Engineer: A tyrosine on a strand of the target, the Nudix hydrolase domain of the putative ADP-ribose pyrophosphatase YjhB from Bacillus subtilis, lies against a helix of our 76-residue minibinder.

The target sequence: TPKADVRGAVFRENQILLVREKHDELWSLPGGFCEIGLSPAENVVKEIKEESGYDTEPSRLLAVLDSHKHSHPPQPYHYYKIFIACSMTDGQGETGIETNHAAFFPEDRLPPLSPKRNTPSQLSMLF

The starting binder: GTGRFPFVLKTERAKDILVRVLERLNRKHGGKISYVISRNPHGDIVVVFEVRDLSEKQIDKIEFEVLDDFIREVSQ

Backbone model:
């Protein structure tokens, strides 16, 4: 059974929301593997809230990419990487407080990215 | 089409599942859904679908419906 990794694209003034992982301090789109019982859209909204504190709603599907990885022992396993555009609710984005764990970045000044979670080309396609 | 890459797939099975979902939802939504299948330079199967003659809100809802049905069926 393939797994689904869902990533949220949240924009504020042409800047994209990224979150920093504490273990390697690299940045990625908020998200993760979907839990049983929630749709991908429900999962991504939950992940954005947990990782960044922002309340959002899903606005549109952006892409579904088939990904294969080899585990150890070597066998492929399937997962899908799903990109969903999400909009801030209640106008938070206009006055939201950024933290050292979650912040908005312009395309030309992206922080060090986690390539295993999102490649630079994946982020570039969202702009 | 919007020019987005909503489904880039590696297997014919996944493509067949998506086509079944799109055709079923096309019937449900009055023939408003069309799709094009192609391959990219890496040999992946690219399926781009379009929803016509509906509001943006309705189009967005259908896109999520396609996603939800696809993920459910590919997981069986």
């Amino acid at each position: 059974t393939p797994k689904a990794d869902v990533r949220g694209a949240v924009f504020r003034e042409n800047q994209i929301l990224l979150v920093r992982e504490k273990h390697d301090e690299l940045w990625s789109l908020p998200g993760g593997f979907c839990e049983i019982g929630l749709s991908p859209a429900e999962n991504v909204v939950k992940e954005i809230k947990e990782e960044s504190g922002y309340d959002t709603e899903p606005s549109r599907l952006l892409a579904v990419l088939d990904s294969h990885k080899h585990s150890h022992p070597p066998q492929p396993y399937h997962y899908y990487k799903i990109f969903i555009a999400c909009s801030m609710t209640d106008g938070q984005g206009e006055t939201g407080i950024e933290t050292n764990h979650a912040a908005f970045f312009p395309e030309d000044r992206l922080p060090p990215l986690s390539p295993k979670r999102n490649t630079p080309s994946q982020l570039s396609m969202l702009f | 089409g919007t020019g987005r890459f909503p489904f880039v797939l590696k297997t014919e099975r996944a493509k067949d599942i998506l086509v079944r979902v799109l055709e079923r939802l096309n019937r449900k939504h009055g023939g408003k859904i069309s799709y094009v299948i192609s391959r990219n330079p890496h040999g992946d199967i690219v399926v781009v679908f379009e929803v016509r003659d509906l509001s943006e809100k309705q189009i967005d809802k259908i896109e999520f419906e396609v996603l939800d049905d696809f993920i459910r069926e590919v997981s069986q």

Analyst: That is the target's Tyr80. The binder's second helix also covers target Leu61 and Ile82, while its first strand pairs with target Val64 and Asp66. Every structure and outcome here is a computed prediction, not an experimental measurement.

Engineer: What happens with proline 6 to glutamate, leucine 9 to serine and valine 74 to glutamate? Pro6 makes a backbone hydrogen bond with target Val64, Leu9 grazes Asp66 and Tyr80, and Val74 contacts Pro2 and Tyr80.

Analyst: The variant ranks far lower than its parent, the best design so far. Glu74 hydrogen-bonds to Tyr80, but position 6 loses its bond and neighboring strand contacts weaken. Disturbed strand pairing is plausible, though no mutation is isolated.

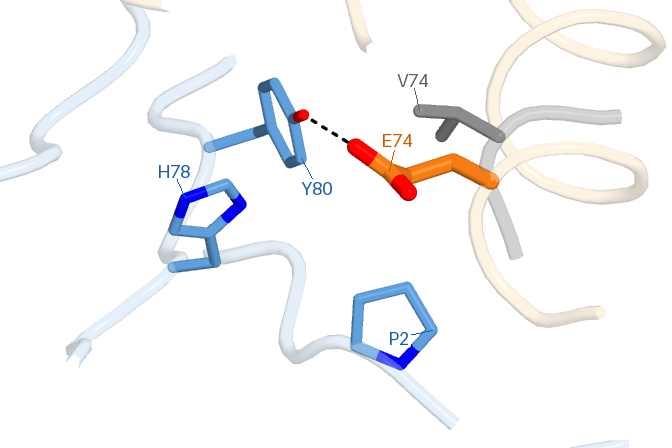
Valine 74 to glutamate near target Pro2, His78 and Tyr80, with the old side chain gray, the new orange and target residues blue. Dashes in these pictures mark polar contacts in a single prediction; the text follows the consensus of the predictions, so the two can differ.

Engineer: And arginine 4 to glutamate, lysine 10 to asparagine and aspartate 68 to serine? Arg4 has no stable contact, Lys10 meets target Asp66 and His68, and Asp68 brushes Ser39 and Pro40.

Analyst: This scores below the parent. Asn10 keeps the backbone bond to Asp66 but trades His68 for target Lys69. Losing a positive charge near Asp66 may matter, as may the other mutations.

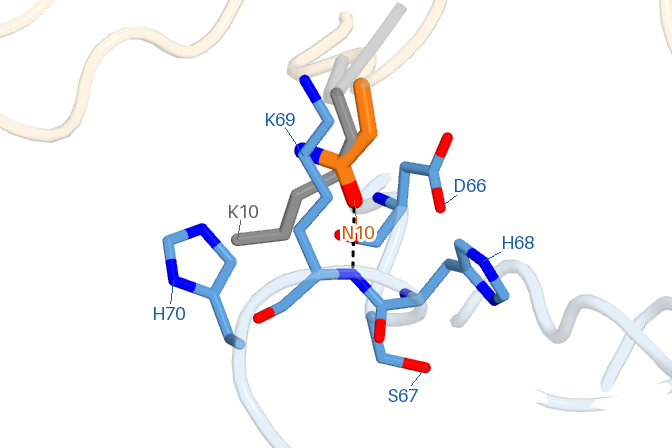
Lysine 10 to asparagine beside target Asp66, His68 and Lys69.

Engineer: What about aspartate 60 to asparagine? Asp60 only skims target Ser59 and Arg60.

Analyst: It ranks higher and becomes the parent. Asn60 settles against both and hydrogen-bonds to Ser59's backbone. An amide can donate a hydrogen bond where a carboxylate cannot, which probably explains the gain.

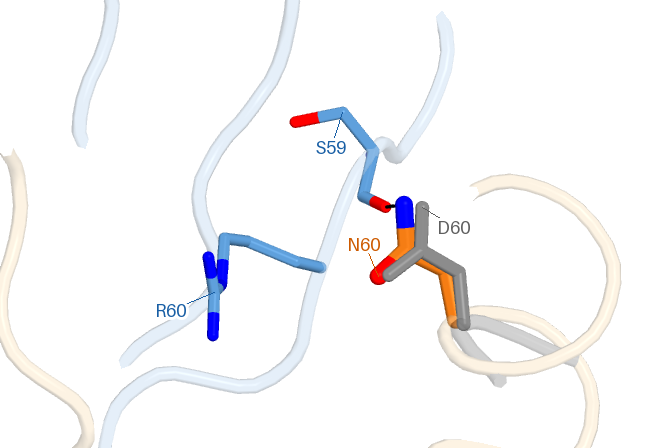
Aspartate 60 to asparagine beside target Ser59 and Arg60.

Engineer: Next is aspartate 68 to proline, at that light contact with target Ser39 and Pro40.

Analyst: The variant falls far below the parent. Pro68 makes no lasting contact, and binder Asn60 stops packing against Ser59. Proline lacks a backbone amide hydrogen and likely distorts the middle of this helix.

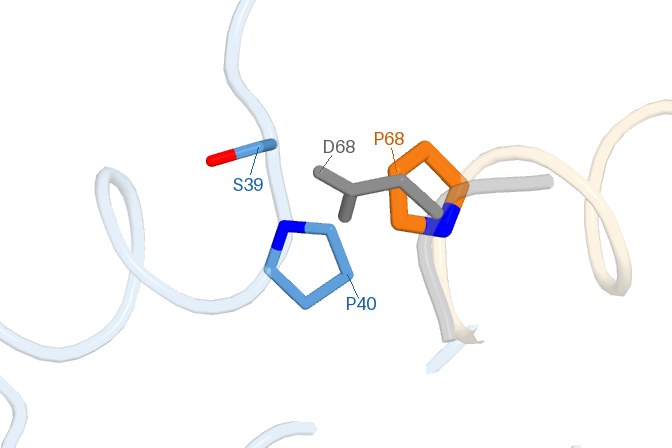
Aspartate 68 to proline near target Ser39 and Pro40.

Engineer: How does phenylalanine 70 to arginine fare? Its ring rests on target Tyr80.

Analyst: It ranks far lower, and the binder cannot be placed reliably. There are no new contacts to read, but a flexible, charged chain presumably substitutes poorly for an aromatic ring here.

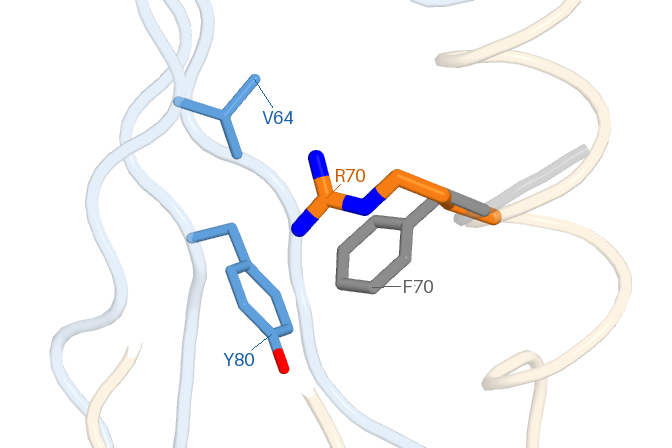
Phenylalanine 70 to arginine near target Val64 and Tyr80, with the variant superimposed on the parent's pose.

Engineer: And phenylalanine 5 to leucine? In this parent, Phe5 pairs with the backbone of target Leu62 and touches Leu62, Ala63 and Met125.

Analyst: The two rank about level, so Phe5 stays. Leu5 lies against target Leu61 and Leu62, suggesting that another hydrophobic side chain can find comparable packing.

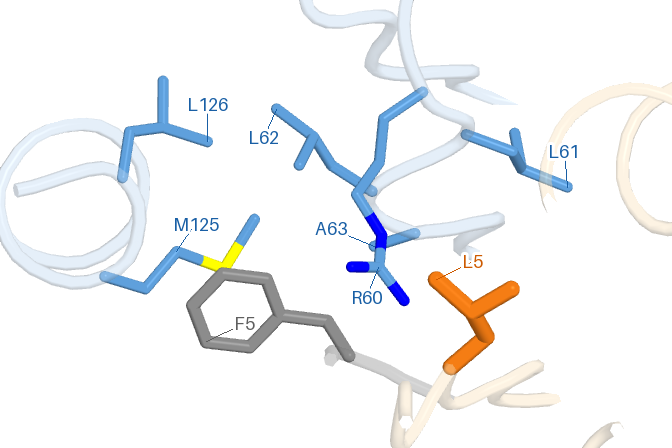
Phenylalanine 5 to leucine near target Leu61, Leu62, Ala63 and Met125.

Engineer: What of isoleucine 71 to phenylalanine? Ile71 sits against target Tyr80 and Ile82.

Analyst: That scores below the parent. Phe71 leaves both for target Ala4, perhaps because a broad, rigid ring fits this space poorly.

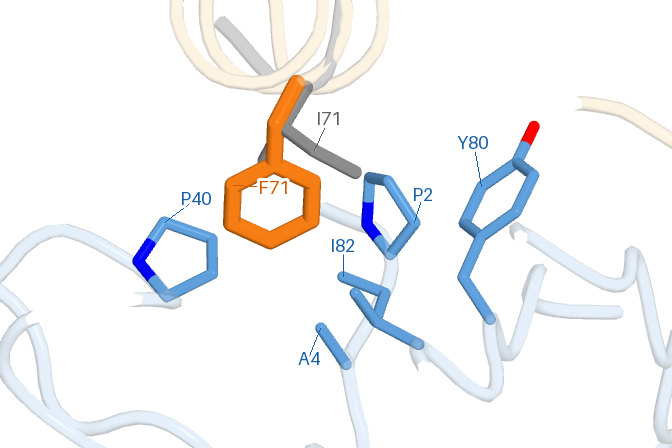
Isoleucine 71 to phenylalanine among target Ala4, Tyr80 and Ile82.

Engineer: Then phenylalanine 7 to histidine, where the ring spans target Leu61 and Val64?

Analyst: It ranks far lower. His7 retains only Val64. The smaller, more polar ring probably covers this hydrophobic patch badly.

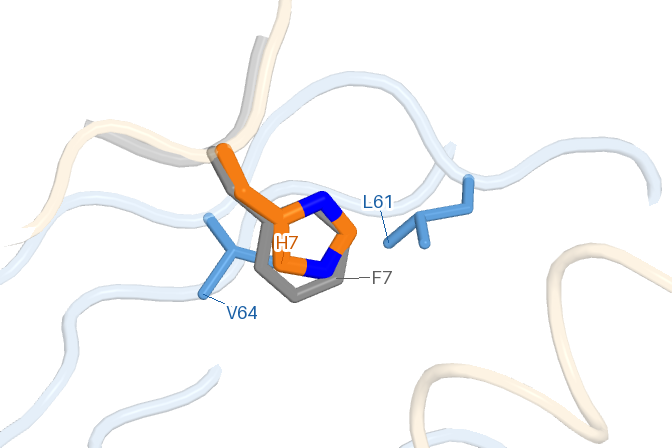
Phenylalanine 7 to histidine beside target Leu61 and Val64.

Engineer: Consider valine 8 to threonine, threonine 11 to serine and asparagine 60 to aspartate. Val8 pairs with target Val64 and Asp66 and touches Leu65, Thr11 grazes Asp66, and Asn60 bonds to Ser59.

Analyst: Together they score far below the parent. Thr8 keeps the backbone pairing but loses Leu65, Ser11 changes little, and Asp60 loses its hydrogen bond. Undoing the earlier gain likely contributes, and a hydroxyl beside Leu65 may add to the cost.

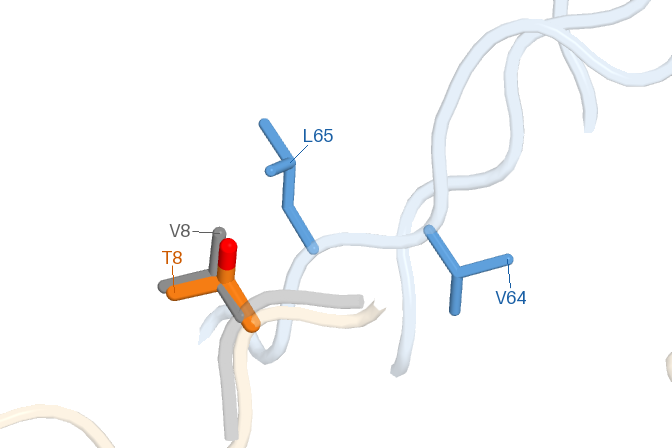
Valine 8 to threonine beside target Val64 and Leu65.

Engineer: What about phenylalanine 5 to glutamate, phenylalanine 7 to leucine and alanine 14 to methionine? The rings cover the target strand around Leu62 and Val64, while Ala14 just reaches Tyr80.

Analyst: The variant ranks far lower, with no trustworthy binding arrangement. Adding charge and removing aromatic surface on a hydrophobic patch could be responsible, but Met14 cannot be excluded.

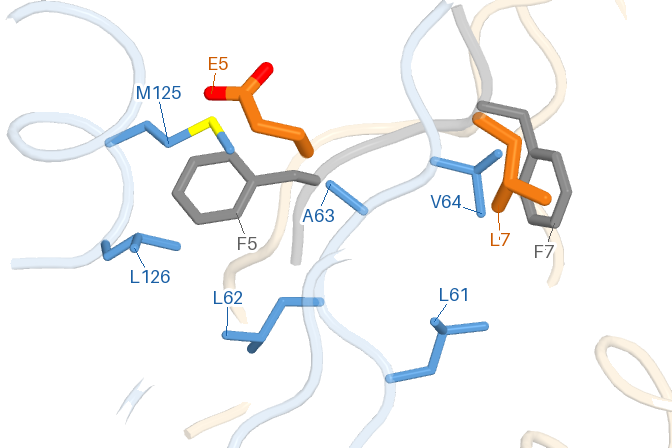
Phenylalanine 5 to glutamate and phenylalanine 7 to leucine along target Leu61 to Val64.

Engineer: And glutamate 23 to lysine, glutamate 63 to alanine and isoleucine 71 to methionine? Glu23 has no regular target partner, Glu63 now bonds to target Leu61's backbone, and Ile71 contacts Tyr80 and Ile82.

Analyst: This scores above the parent, and all three carry forward. Ala63 packs against Leu61, as binder Phe5 now does. Met71 keeps isoleucine's partners, and Lys23 remains off the interface. Removing charge beside Leu61 may help, though the credit is unresolved.

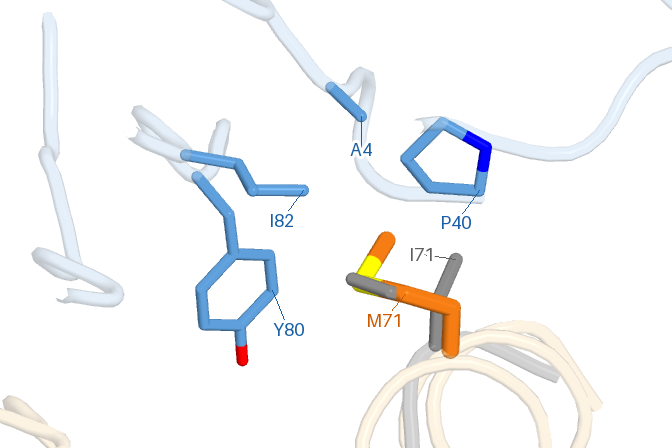
Isoleucine 71 to methionine near target Tyr80 and Ile82.

Engineer: What if we take methionine 71 to isoleucine alone, at that same contact with target Tyr80 and Ile82?

Analyst: The ranking is essentially unchanged, and Met71 stays. Ile71 touches target Ala4 and Ile82. Either aliphatic chain seems adequate, so the preceding gain probably comes from Ala63, Lys23 or both.

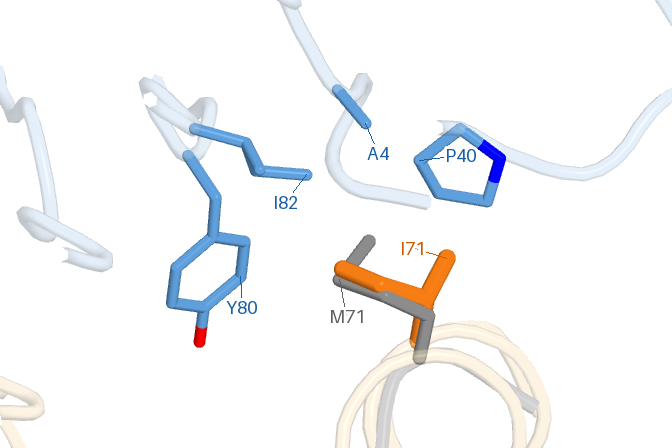
Methionine 71 to isoleucine near target Ala4, Tyr80 and Ile82.

Engineer: How about valine 8 to phenylalanine, asparagine 60 to tyrosine and phenylalanine 64 to methionine? Val8 touches target Leu65, Asn60 bonds to Ser59, and Phe64 nestles among Ala41, Pro58 through Leu61, and Ile84.

Analyst: The combination ranks lower. Phe8 preserves valine's contacts, Tyr60 packs without the hydrogen bond, and Met64 only brushes the pocket. An underfilled pocket and the missing bond are both plausible causes.

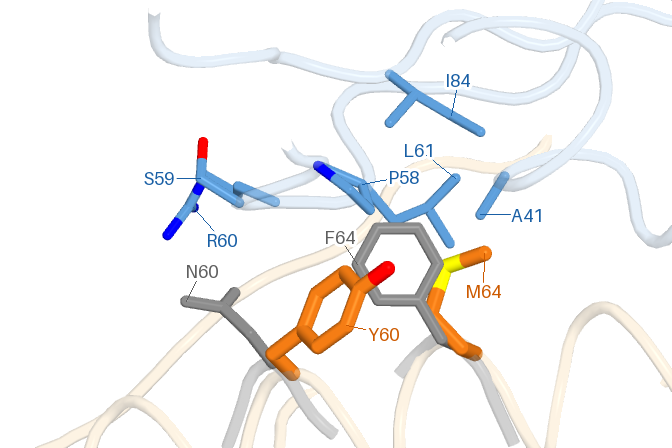
Phenylalanine 64 to methionine and asparagine 60 to tyrosine near target Ala41, Ser59, Leu61 and Ile84.

Engineer: Now take valine 8 to phenylalanine with lysine 10 to leucine and phenylalanine 70 to leucine. The old residues contact target Leu65, Asp66 with His68, and Tyr80, respectively.

Analyst: It scores below the parent. Phe8 again holds its contacts, but Leu10 loses His68 and the backbone bond to Asp66, and Leu70 no longer holds Tyr80. Either loss could matter, and Phe8 is not cleared.

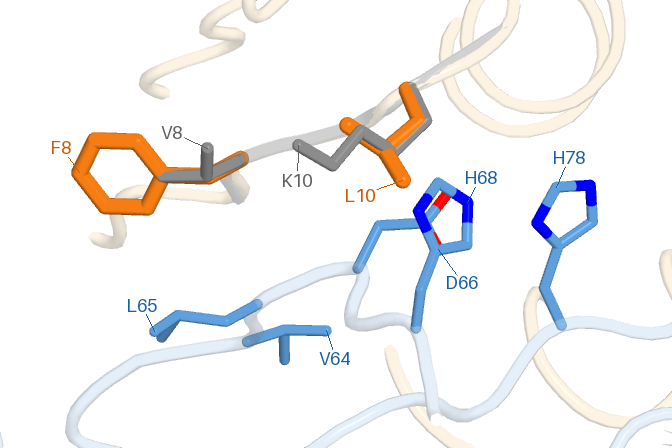
Valine 8 to phenylalanine and lysine 10 to leucine near target Leu65, Asp66 and His68.

Engineer: What does valine 74 to proline do? Val74 leans on target Tyr80.

Analyst: It ranks about even with the parent, which stays. Pro74 has no persistent contact, and binder Met71 loses target Ile82. The contacts don't explain this tolerance, but a proline so near the chain's end probably disturbs little helix.

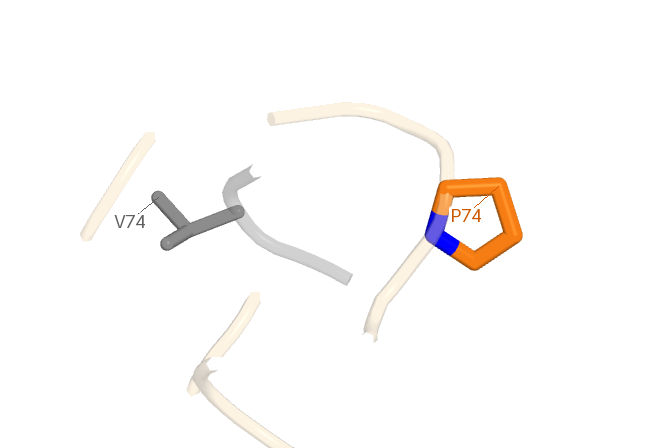
Valine 74 to proline, with the parent superimposed on the new pose and no target residue close enough to draw.

Engineer: And histidine 42 to phenylalanine, alanine 63 to serine and methionine 71 to isoleucine? His42 has no stable target contact, Ala63 touches target Leu61, and Met71 meets Tyr80 and Ile82.

Analyst: The variant scores roughly alongside the parent and is not kept. Phe42 stays off the interface, Ser63 still touches Leu61, and Ile71 retains Ile82. A small, uncharged residue seems sufficient at 63.

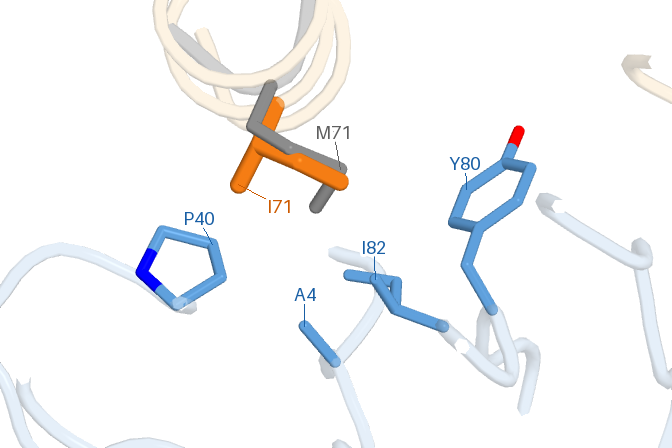
Methionine 71 to isoleucine beside target Tyr80 and Ile82.

Engineer: Which design is best overall?

Analyst: The one carrying Lys23, Asn60, Ala63 and Met71. It ranks far higher than the start, with a confidently predicted interface.

Its sequence: GTGRFPFVLKTERAKDILVRVLKRLNRKHGGKISYVISRNPHGDIVVVFEVRDLSEKQINKIAFEVLDDFMREVSQ

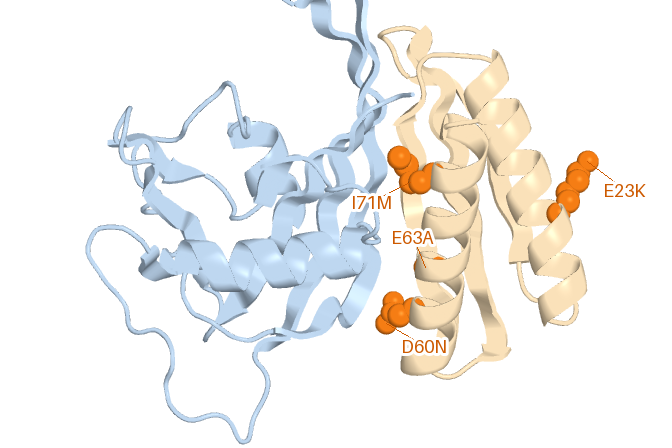
The final complex, with the target pale blue, the binder pale orange and side chains that differ from the start as orange spheres.

Engineer: So what does this target want from a binder?

Analyst: The predictions favor a strand paired with target Val64 and Asp66, carrying a hydrophobic residue at binder position 5 and phenylalanine at 7, over target Leu61 and Val64. Pro6, Val8 and Lys10 look worth keeping, although they change only in combinations.

On the helix, they favor asparagine at 60 for target Ser59's backbone, a small neutral residue at 63, and methionine or isoleucine at 71 near target Ile82. Phenylalanine suits position 70 against target Tyr80 and probably the pocket around 64, with Leu67, never varied, packing between them. Position 74 appears more forgiving. The predictions argue against a mid-helix proline, a bulky ring at 71, and polar or charged replacements for the phenylalanines at 7 and 70.